# Substitutions in a minibinder directed against the ACYPI008848 protein

The surface of the ACYPI008848 protein covered by the binder ran from an N-terminal loop, across a helix, along an exposed strand and into a largely hydrophobic patch of β-sheet. The binder, a 79-residue miniprotein, met this surface with several strands, their loops and a helix. All structures and binding outcomes were computational estimates, and none was measured.

Target sequence: MSYWKHFDVNVNELKDYFKTHKSVKEFQAHSSKVHSVGWSCDGKRLASCSFDKSVATFTLDKDRLNKEYTYKGHSGSVDQLCWHKSNPDLLSTASGDKTVKVWDVRHQKCSNTILTKGENINITWSPDGHTIAVGIKRT

Starting binder sequence: GPPAAVYGNKIYLEDPSNEDIIAVPFKVSSEESAEKMLEKYKEVVKELYPDFNAEYPIDKKYDKKGEEYYMVIALARKR

Modelled complex:
Amino acid sequence: MSYWKHFDVNVNELKDYFKTHKSVKEFQAHSSKVHSVGWSCDGKRLASCSFDKSVATFTLDKDRLNKEYTYKGHSGSVDQLCWHKSNPDLLSTASGDKTVKVWDVRHQKCSNTILTKGENINITWSPDGHTIAVGIKRT
Amino acid sequence: GPPAAVYGNKIYLEDPSNEDIIAVPFKVSSEESAEKMLEKYKEVVKELYPDFNAEYPIDKKYDKKGEEYYMVIALARKR
């Protein structure tokens, strides 16, 4: 896992970081730019969201990432996602269509659509799992 | 599950057995810091992985407080 860092790193420190290099395998997920990914709270599902207006879920079977489902319904770019903190079946997504959608990934359906006041720039579930906070860009 | 990154229309998962692709993401707070980080990436990748072709995408993102930050990724592929 690569760390998120906010400070300057000298070249020698960066070389040391690369020596534990993060070899990766790539997977085709969407037809356009992928904006975000995240693992469900139980680690069994990966979700992705994209400029192509879709949300996708995947399962990891040993060493293979398998597409589970593609969720359509947003009418604009899907920019952020957030899994529920304790229920691994609930995924929320925020889109440039000025909505947040909640997906029930076990039954592969949209369970709720929430209208927002503007372009959504981030999303998170409350710790108790009852509310969703959305950051909105005002321009 | 293993750490994941994105670039273009693809997802990248850590896989130590795949020696052909390396992805190293780094979060910085400003565009100036992203440009400085990119130059350091180029120097290190040239030294450690001379037989790889590399890209250095930069994505602007927003944190939980709504403050912008930049993700700089060194994505290197064996020739």
């Amino acid at each position: 896992m690569s760390y998120w860092k906010h400070f300057d790193v000298n070249v020698n420190e960066l070389k040391d970081y690369f020596k534990t290099h993060k070899s990766v395998k790539e997977f085709q997920a969407h037809s356009s730019k992928v904006h975000s990914v995240g693992w469900s709270c139980d680690g069994k599902r990966l979700a992705s969201c994209s400029f192509d207006k879709s949300v996708a879920t995947f399962t990891l079977d040993k060493d293979r990432l398998n597409k589970e489902y593609t969720y359509k319904g947003h009418s604009g770019s899907v920019d952020q996602l957030c899994w529920h903190k304790s229920n691994p079946d609930l995924l929320s997504t925020a889109s440039g269509d000025k909505t947040v959608k909640v997906w029930d990934v076990r039954h592969q359906k949209c369970s709720n659509t929430i209208l927002t006041k503007g372009e959504n720039i981030n999303i998170t579930w409350s710790p108790d799992g009852h509310t969703i906070a959305v950051g909105i860009k005002r321009t | 599950g293993p750490p994941a990154a994105v670039y273009g229309n693809k997802i990248y998962l850590e896989d130590p057995s795949n020696e052909d692709i390396i992805a190293v993401p780094f979060k910085v707070s400003s565009e100036e810091s992203a440009e400085k980080m990119l130059e350091k990436y180029k120097e290190v990748v040239k030294e450690l992985y001379p037989d790889f072709n590399a890209e250095y995408p930069i994505d602007k993102k927003y944190d939980k407080k709504g403050e912008e930050y930049y993700m700089v990724i060194a994505l290197a592929r064996k020739r």

Each step applied substitutions to the template, meaning the best design up to that point. They were carried forward only if predicted binding improved.

## The exposed strand and its surroundings

Step 1 introduced p.Lys61Ser at a binder strand lysine that had hydrogen-bonded to the backbone of target His35. After this substitution, the binder was predicted to bind about as before. The serine made no lasting contact, which suggested that the hydrogen bond was dispensable.

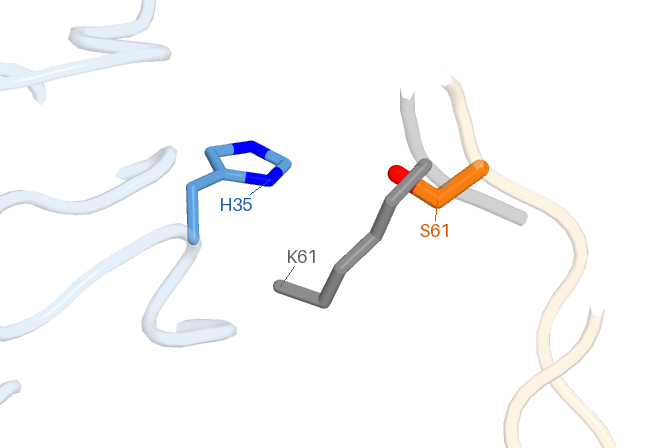
Binder p.Lys61Ser beside target His35, with the old side chain gray, the new one orange and target residues blue. Only one of the repeated predictions is pictured each time, with dashes for its possible hydrogen bonds; some don't hold up in repeat predictions, and the text doesn't count them.

Step 2 combined two loop substitutions, p.Asp15Gln and p.Tyr49Arg. The aspartate had bonded through its backbone to target Ser23 and rested on Val24 and Lys25, while the tyrosine had grazed target Phe18. Once both were in the sequence, predicted affinity was lower. The glutamine exchanged target Val24 for target Asp63, and the arginine lay against Phe18, which binder Ala74 no longer reached. Either change could have been responsible.

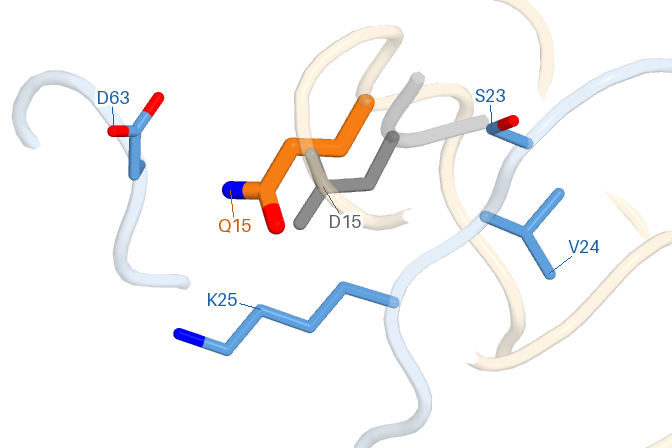
Binder p.Asp15Gln with target Ser23, Val24, Lys25 and Asp63.

Step 3 made p.Ile11Leu in the binder's second strand. The isoleucine had paired its backbone with target Phe27 and nestled among Ala29, Val37, Leu46 and Phe58. Engineered into the template, the substitution preserved computed binding. Leucine traded target Leu46 for Ser48 and kept the other partners, as might be expected of an equally large aliphatic residue.

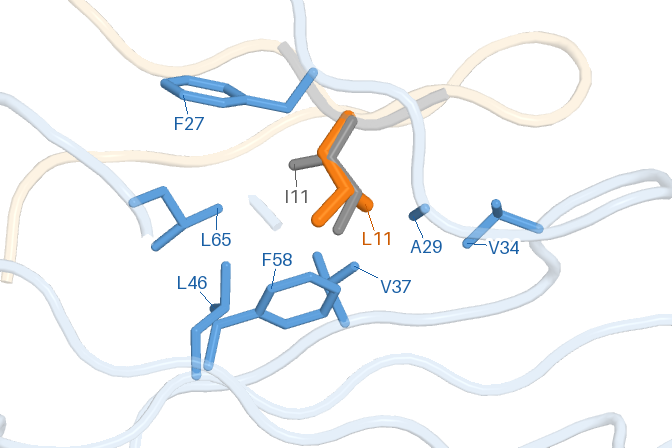
Binder p.Ile11Leu among target Phe27, Ala29, Val37, Leu46 and Phe58.

Step 4 tested p.Tyr49Met, again replacing the tyrosine at the edge of target Phe18. The variant was predicted to be less able to bind. Methionine settled against Phe18, while binder Ala74 lost that ring and binder Glu43 lost target Val11. Both losses had also accompanied arginine, so a long, flexible side chain here may have disturbed neighbouring packing.

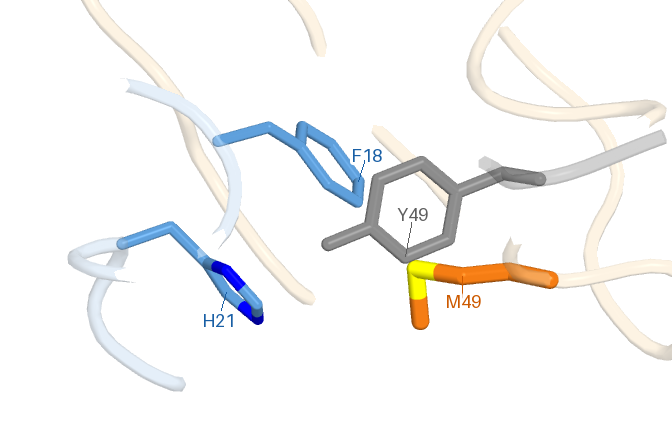
Binder p.Tyr49Met with target Phe18 and His21.

Step 5 paired p.Asn9Asp with p.Lys10Phe. The loop asparagine had bonded to the backbone of target Ala29 and His30 and touched Ser32; the strand lysine had lain along target Phe27 and formed a salt bridge with Glu26. The resulting binder was predicted to underperform the template by a wide margin. It could not be placed reliably on the target. Losing a positive charge near Glu26 while adding a negative one was a plausible cause.

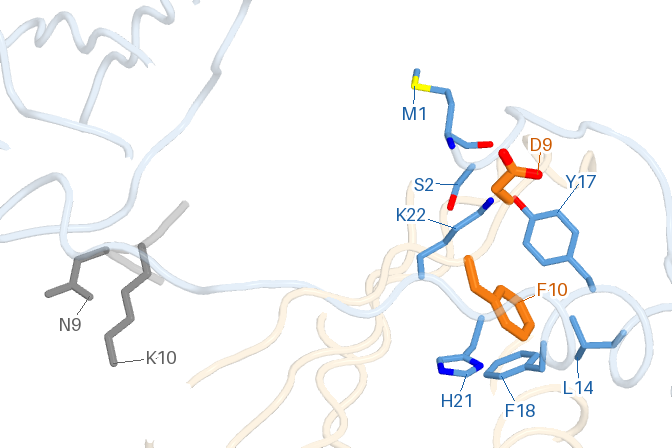
Binder p.Asn9Asp and p.Lys10Phe, overlaid on the template's pose, with target Leu14, Tyr17, Phe18 and Lys22 drawn.

Step 6 repeated p.Asn9Asp, now with p.Ala23Gly in the third strand, where alanine had paired with the backbone of target Lys22 and touched Val24. After these substitutions, modelled binding was essentially unchanged. The aspartate kept the backbone pairing and hydrogen-bonded to target Gln28, and the glycine kept only the Lys22 bond. This tolerance of aspartate made p.Lys10Phe the likelier source of the preceding loss.

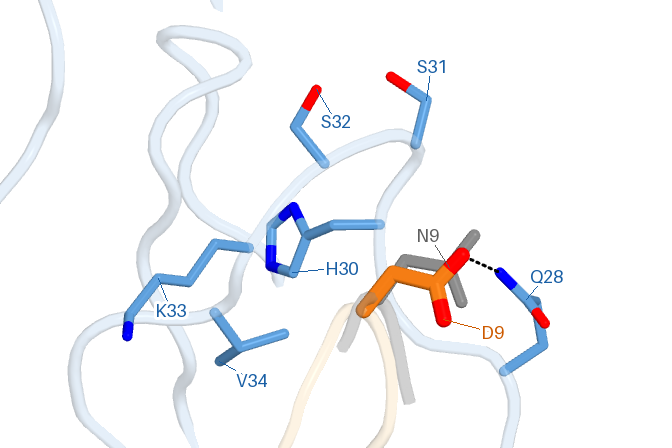
Binder p.Asn9Asp with target Gln28, His30 and Ser32.

Step 7 introduced p.Leu13Val in the second strand, where leucine had paired with the backbone of target Lys25 and contacted Phe27 and Leu65. Once valine was in the sequence, predicted affinity was higher, and this design became the template. Valine gave up only Leu65. Nearby, binder Ile11 gained target Val34, and binder Asn9 gained target Gln28 but lost its backbone pairing. The preference of β-branched residues for extended conformations may have steadied the strand.

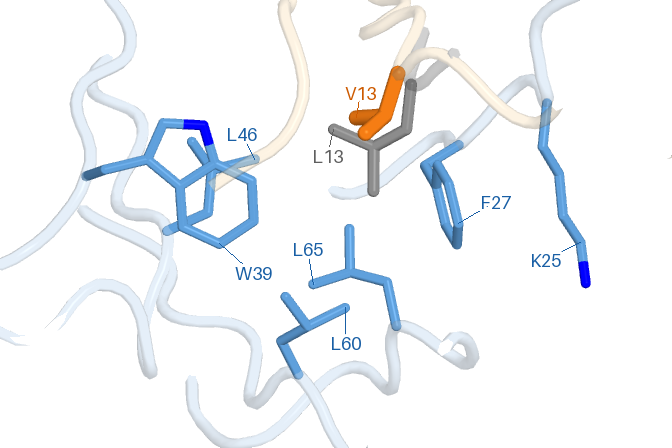
Binder p.Leu13Val with target Lys25, Phe27 and Leu65.

## The target helix and the interface margins

Step 8 combined p.Glu19Ala with p.Asp63Tyr. The loop glutamate had only brushed target Ser23, and the binder's strand aspartate had no stable partner in this template. Engineered in together, the substitutions greatly loosened predicted binding. No dependable pose was obtained, and the sparse original contacts did not explain the loss.

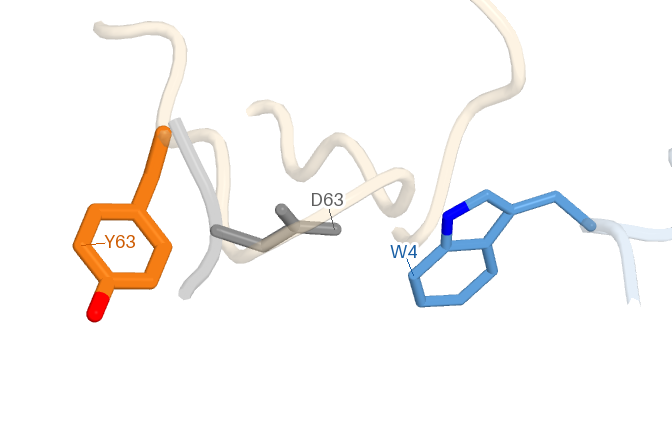
Binder p.Asp63Tyr, overlaid on the template's pose, with target Trp4 drawn.

Step 9 made p.Ala5Phe and p.Tyr41Phe. The first-strand alanine had lacked a consistent contact, whereas the helical tyrosine had rested on target Leu14 and Phe18. The variant was expected to be better able to bind, and both substitutions entered the template. Binder Phe41 kept the same partners, and Phe5 skimmed target Val37. Removing a hydroxyl may have suited the hydrophobic helix face, although neither change was tested alone.

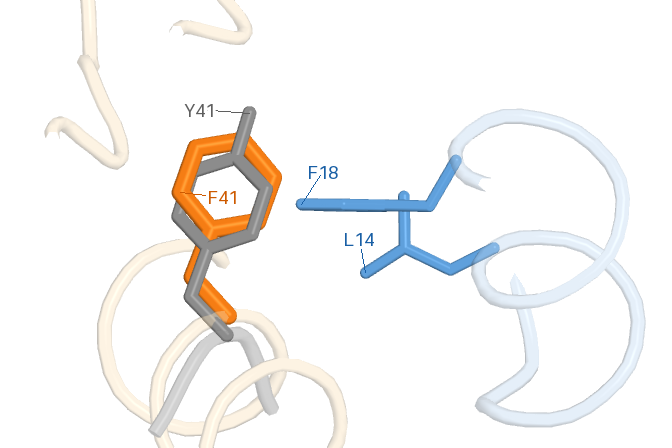
Binder p.Tyr41Phe with target Leu14 and Phe18.

Step 10 tested p.Lys27Arg at a third-strand lysine in marginal contact with target Tyr3 and Trp4. The binder with arginine matched the template in predicted affinity. The arginine found no steady partner, consistent with a charge-preserving exchange at the rim.

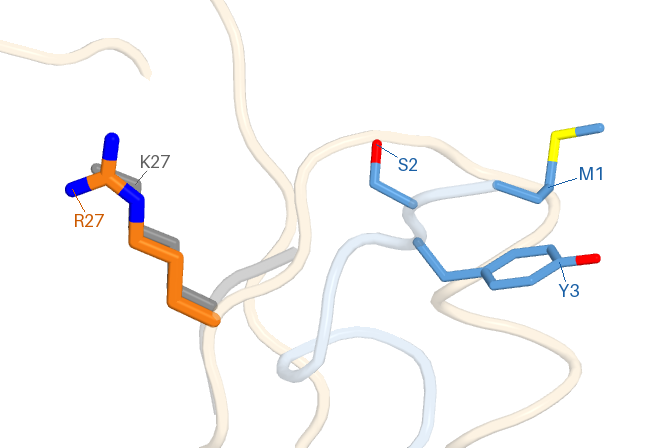
Binder p.Lys27Arg with target Met1, Ser2 and Tyr3.

Step 11 introduced p.Ser30Gly in a loop and p.Lys36Ile in the helix, neither position having engaged the target consistently. After these substitutions, the binder was expected to bind as before. Glycine stayed out of contact and isoleucine just reached target Phe7, probably burying too little surface to matter.

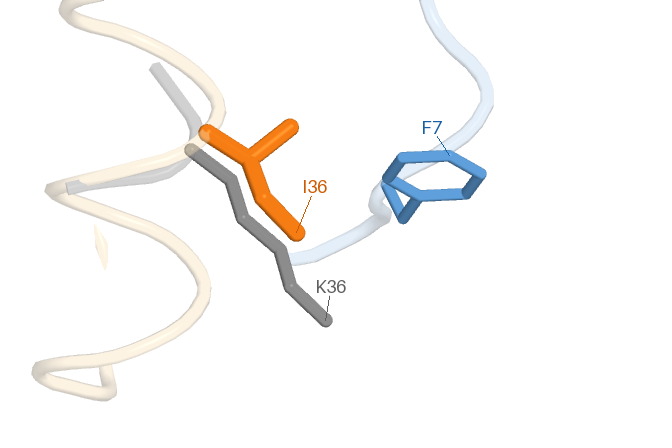
Binder p.Lys36Ile with target Phe7.

## The binder's third strand and the target's N-terminal region

Step 12 combined p.Ile21Val with p.Val24Tyr. Binder Ile21 had engaged target Val24 through both backbone and side chain, and binder Val24 had sat against target Tyr17, Phe18 and Lys22. Once both substitutions were present, computed affinity was lower. Binder Val21 retained its contacts, but the tyrosine lay against target Lys5, Leu14 and Tyr17. Binder Ala23 lost its backbone bond to target Lys22, and binder Val45 and Leu48 left target Phe18. The bulky ring may have wedged these surfaces apart, though its effect was not isolated.

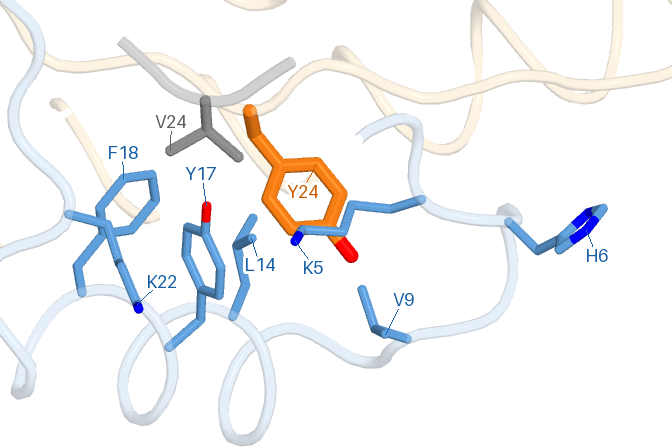
Binder p.Val24Tyr with target Lys5, Leu14, Tyr17, Phe18 and Lys22.

Step 13 applied p.Ile21Leu to the same isoleucine opposite target Val24. Placed in the template, it left predicted binding intact. Leucine kept the backbone bond and packing and also reached target Glu26, suggesting that the exact branching mattered little here.

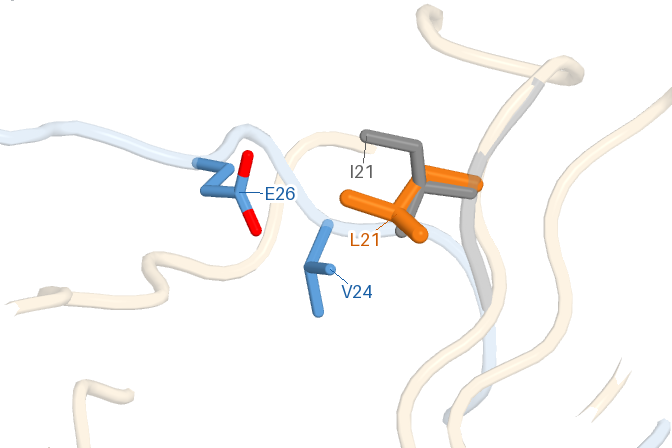
Binder p.Ile21Leu with target Val24 and Glu26.

Step 14 brought together p.Ala23Gly and p.Lys27Arg. The alanine had bonded to the backbone of target Lys22 and touched Val24, and the lysine had grazed target Tyr3 and Trp4. The variant was predicted to bind more tightly and became the template. Glycine preserved the backbone bond without the Val24 contact, and arginine now lay against target Tyr3. Because arginine alone had been neutral on the same template, the glycine appeared to contribute, perhaps by letting the strand adjust toward Tyr3. It had brought no gain in step 6, so any benefit probably depended on context.

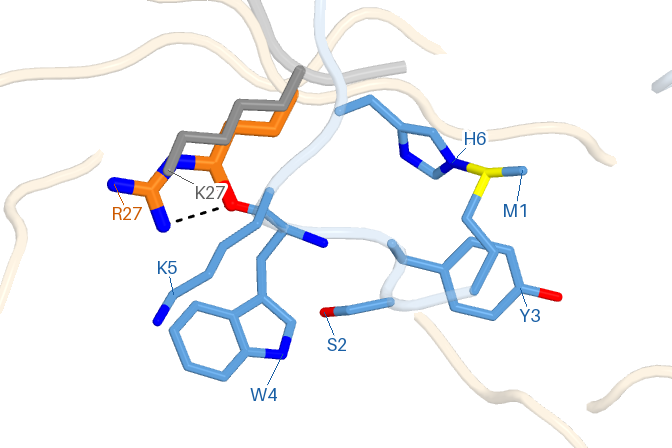
Binder p.Lys27Arg with the target segment from Met1 to His6, including Tyr3.

Step 15 made p.Ser29Ala and p.Ser33Gln at loop and helix serines that had no regular target partner. The binder with both was computed to equal the template. Alanine met target His6, glutamine stayed free, and binder Ile11 lost target Val37. The small gain and loss may have offset each other.

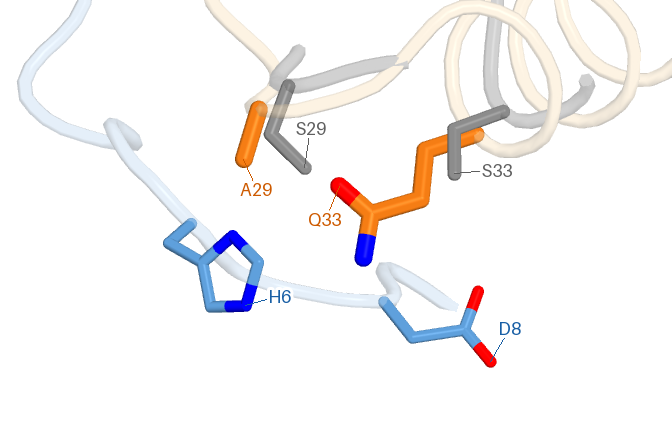
Binder p.Ser29Ala and p.Ser33Gln with target His6 and Asp8.

Step 16 retested p.Ser33Gln with p.Met37Leu, at a helical methionine that had lightly touched target Val9 and Leu14. After these substitutions, predicted binding stayed about the same. Glutamine again found no partner and leucine only brushed Leu14, so both positions seemed peripheral.

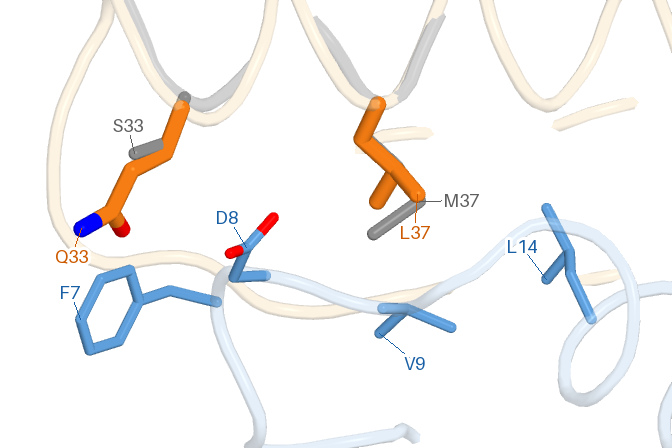
Binder p.Ser33Gln and p.Met37Leu with target Phe7, Asp8, Val9 and Leu14.

## The binder's second strand and adjoining loop

Step 17 combined p.Tyr12Lys with p.Val45Trp. The tyrosine had covered target Val24 and hydrogen-bonded to Glu26, and the helical valine had contacted target Phe18. Once the pair was in the sequence, predicted affinity was much lower. Lysine formed a salt bridge with Glu26 and tryptophan still met Phe18, but binder Asn9, Ile22 and Phe26 lost their interactions with target His30, Phe18 and Val9, respectively. Crowding by the indole, loss of the tyrosine ring, or both may have outweighed the new charge pair.

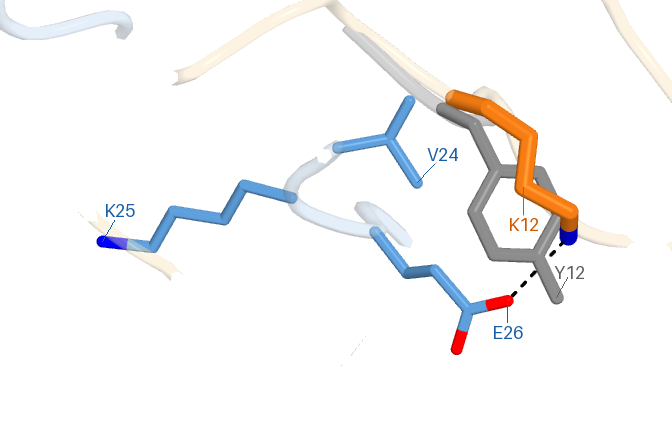
Binder p.Tyr12Lys with target Val24, Lys25 and Glu26.

Step 18 introduced p.Ile11Val and p.Glu14Gln. The isoleucine had paired with target Phe27 and reached Val34, Val37, Ser48 and Phe58; the glutamate had skirted the target from Thr20 to Val24. Engineered into the template, the substitutions maintained modelled binding. Valine kept only the backbone bond, glutamine remained marginal, and binder Val13 gained target Leu65. Together with step 3, this suggested that backbone pairing at position 11 mattered more than exact side-chain fit.

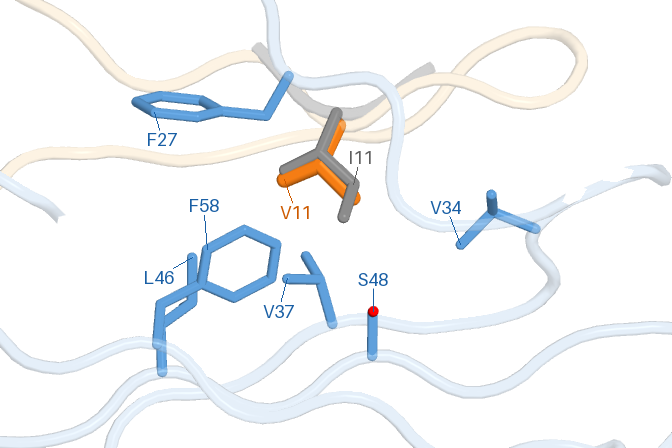
Binder p.Ile11Val with target Phe27, Val34, Val37, Ser48 and Phe58.

Step 19 paired p.Asn9Asp with p.Arg27Pro. The asparagine had touched target Gln28 and Ser32 and bonded to the His30 backbone, while the arginine had rested on target Tyr3. The variant was predicted to be just as able to bind. Aspartate hydrogen-bonded to Gln28, and proline contacted target Trp4. Binder Lys10 exchanged its salt bridge with target Glu26 for a hydrogen bond to Gln28, so the new polar contacts may have compensated for the old.

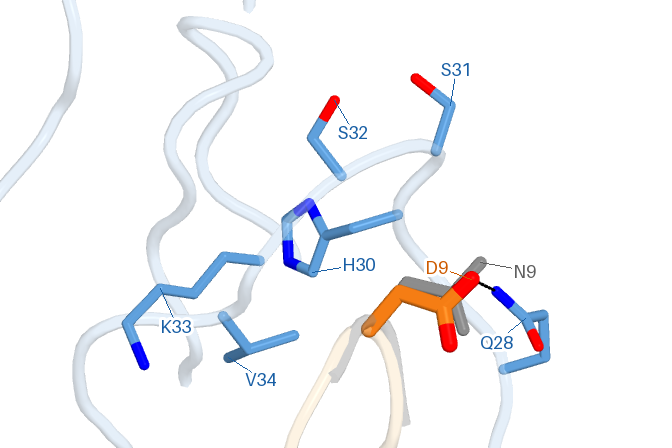
Binder p.Asn9Asp beside target Gln28, His30, Ser31 and Ser32.

## The interface as a whole

The best design was the template established in step 14. It carried p.Ala5Phe, p.Leu13Val, p.Ala23Gly, p.Lys27Arg and p.Tyr41Phe, and its predicted binding was far better than that of the starting binder.

Final binder sequence: GPPAFVYGNKIYVEDPSNEDIIGVPFRVSSEESAEKMLEKFKEVVKELYPDFNAEYPIDKKYDKKGEEYYMVIALARKR

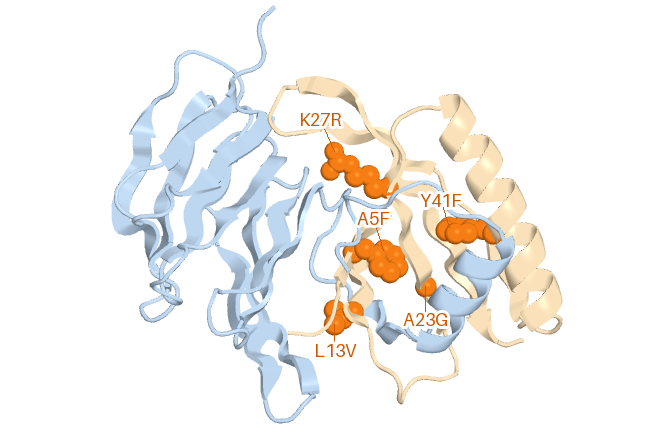
The final complex, with the target pale blue, the binder pale orange and side chains that differ from the start as orange spheres.

The predictions favoured a binder that held the target's exposed strand by its backbone, with binder positions 11, 13, 15, 21 and 23 bonding along target Lys22 to Phe27. Valine was preferred to leucine at position 13, whereas positions 11 and 21 accepted similar aliphatic residues. Binder Lys10, Tyr12 and Arg77 supplied polar partners for target Glu26, and position 9 accepted asparagine or aspartate. Glycine at 23 was favoured in combination with arginine at 27.

On the target helix, the models favoured a closely fitted hydrophobic cover over Leu14 and Phe18. This comprised binder Phe41, which arrived together with Phe5, and the compact Val24, Val44, Val45 and Ala74, with tyrosine retained at 49. Changes at rim positions 29, 30, 33, 36, 37 and 61 made little predicted difference.

The predictions disfavoured methionine or arginine at 49, large aromatics at 24 or 45, phenylalanine at 10, lysine at 12, and the joint replacement of binder Glu19 and Asp63. Apart from methionine at 49, these warnings came from paired substitutions and remained uncertain individually. Overall, modest changes that preserved strand pairing and the fit around target Phe18 fared better in the models than added bulk at those sites.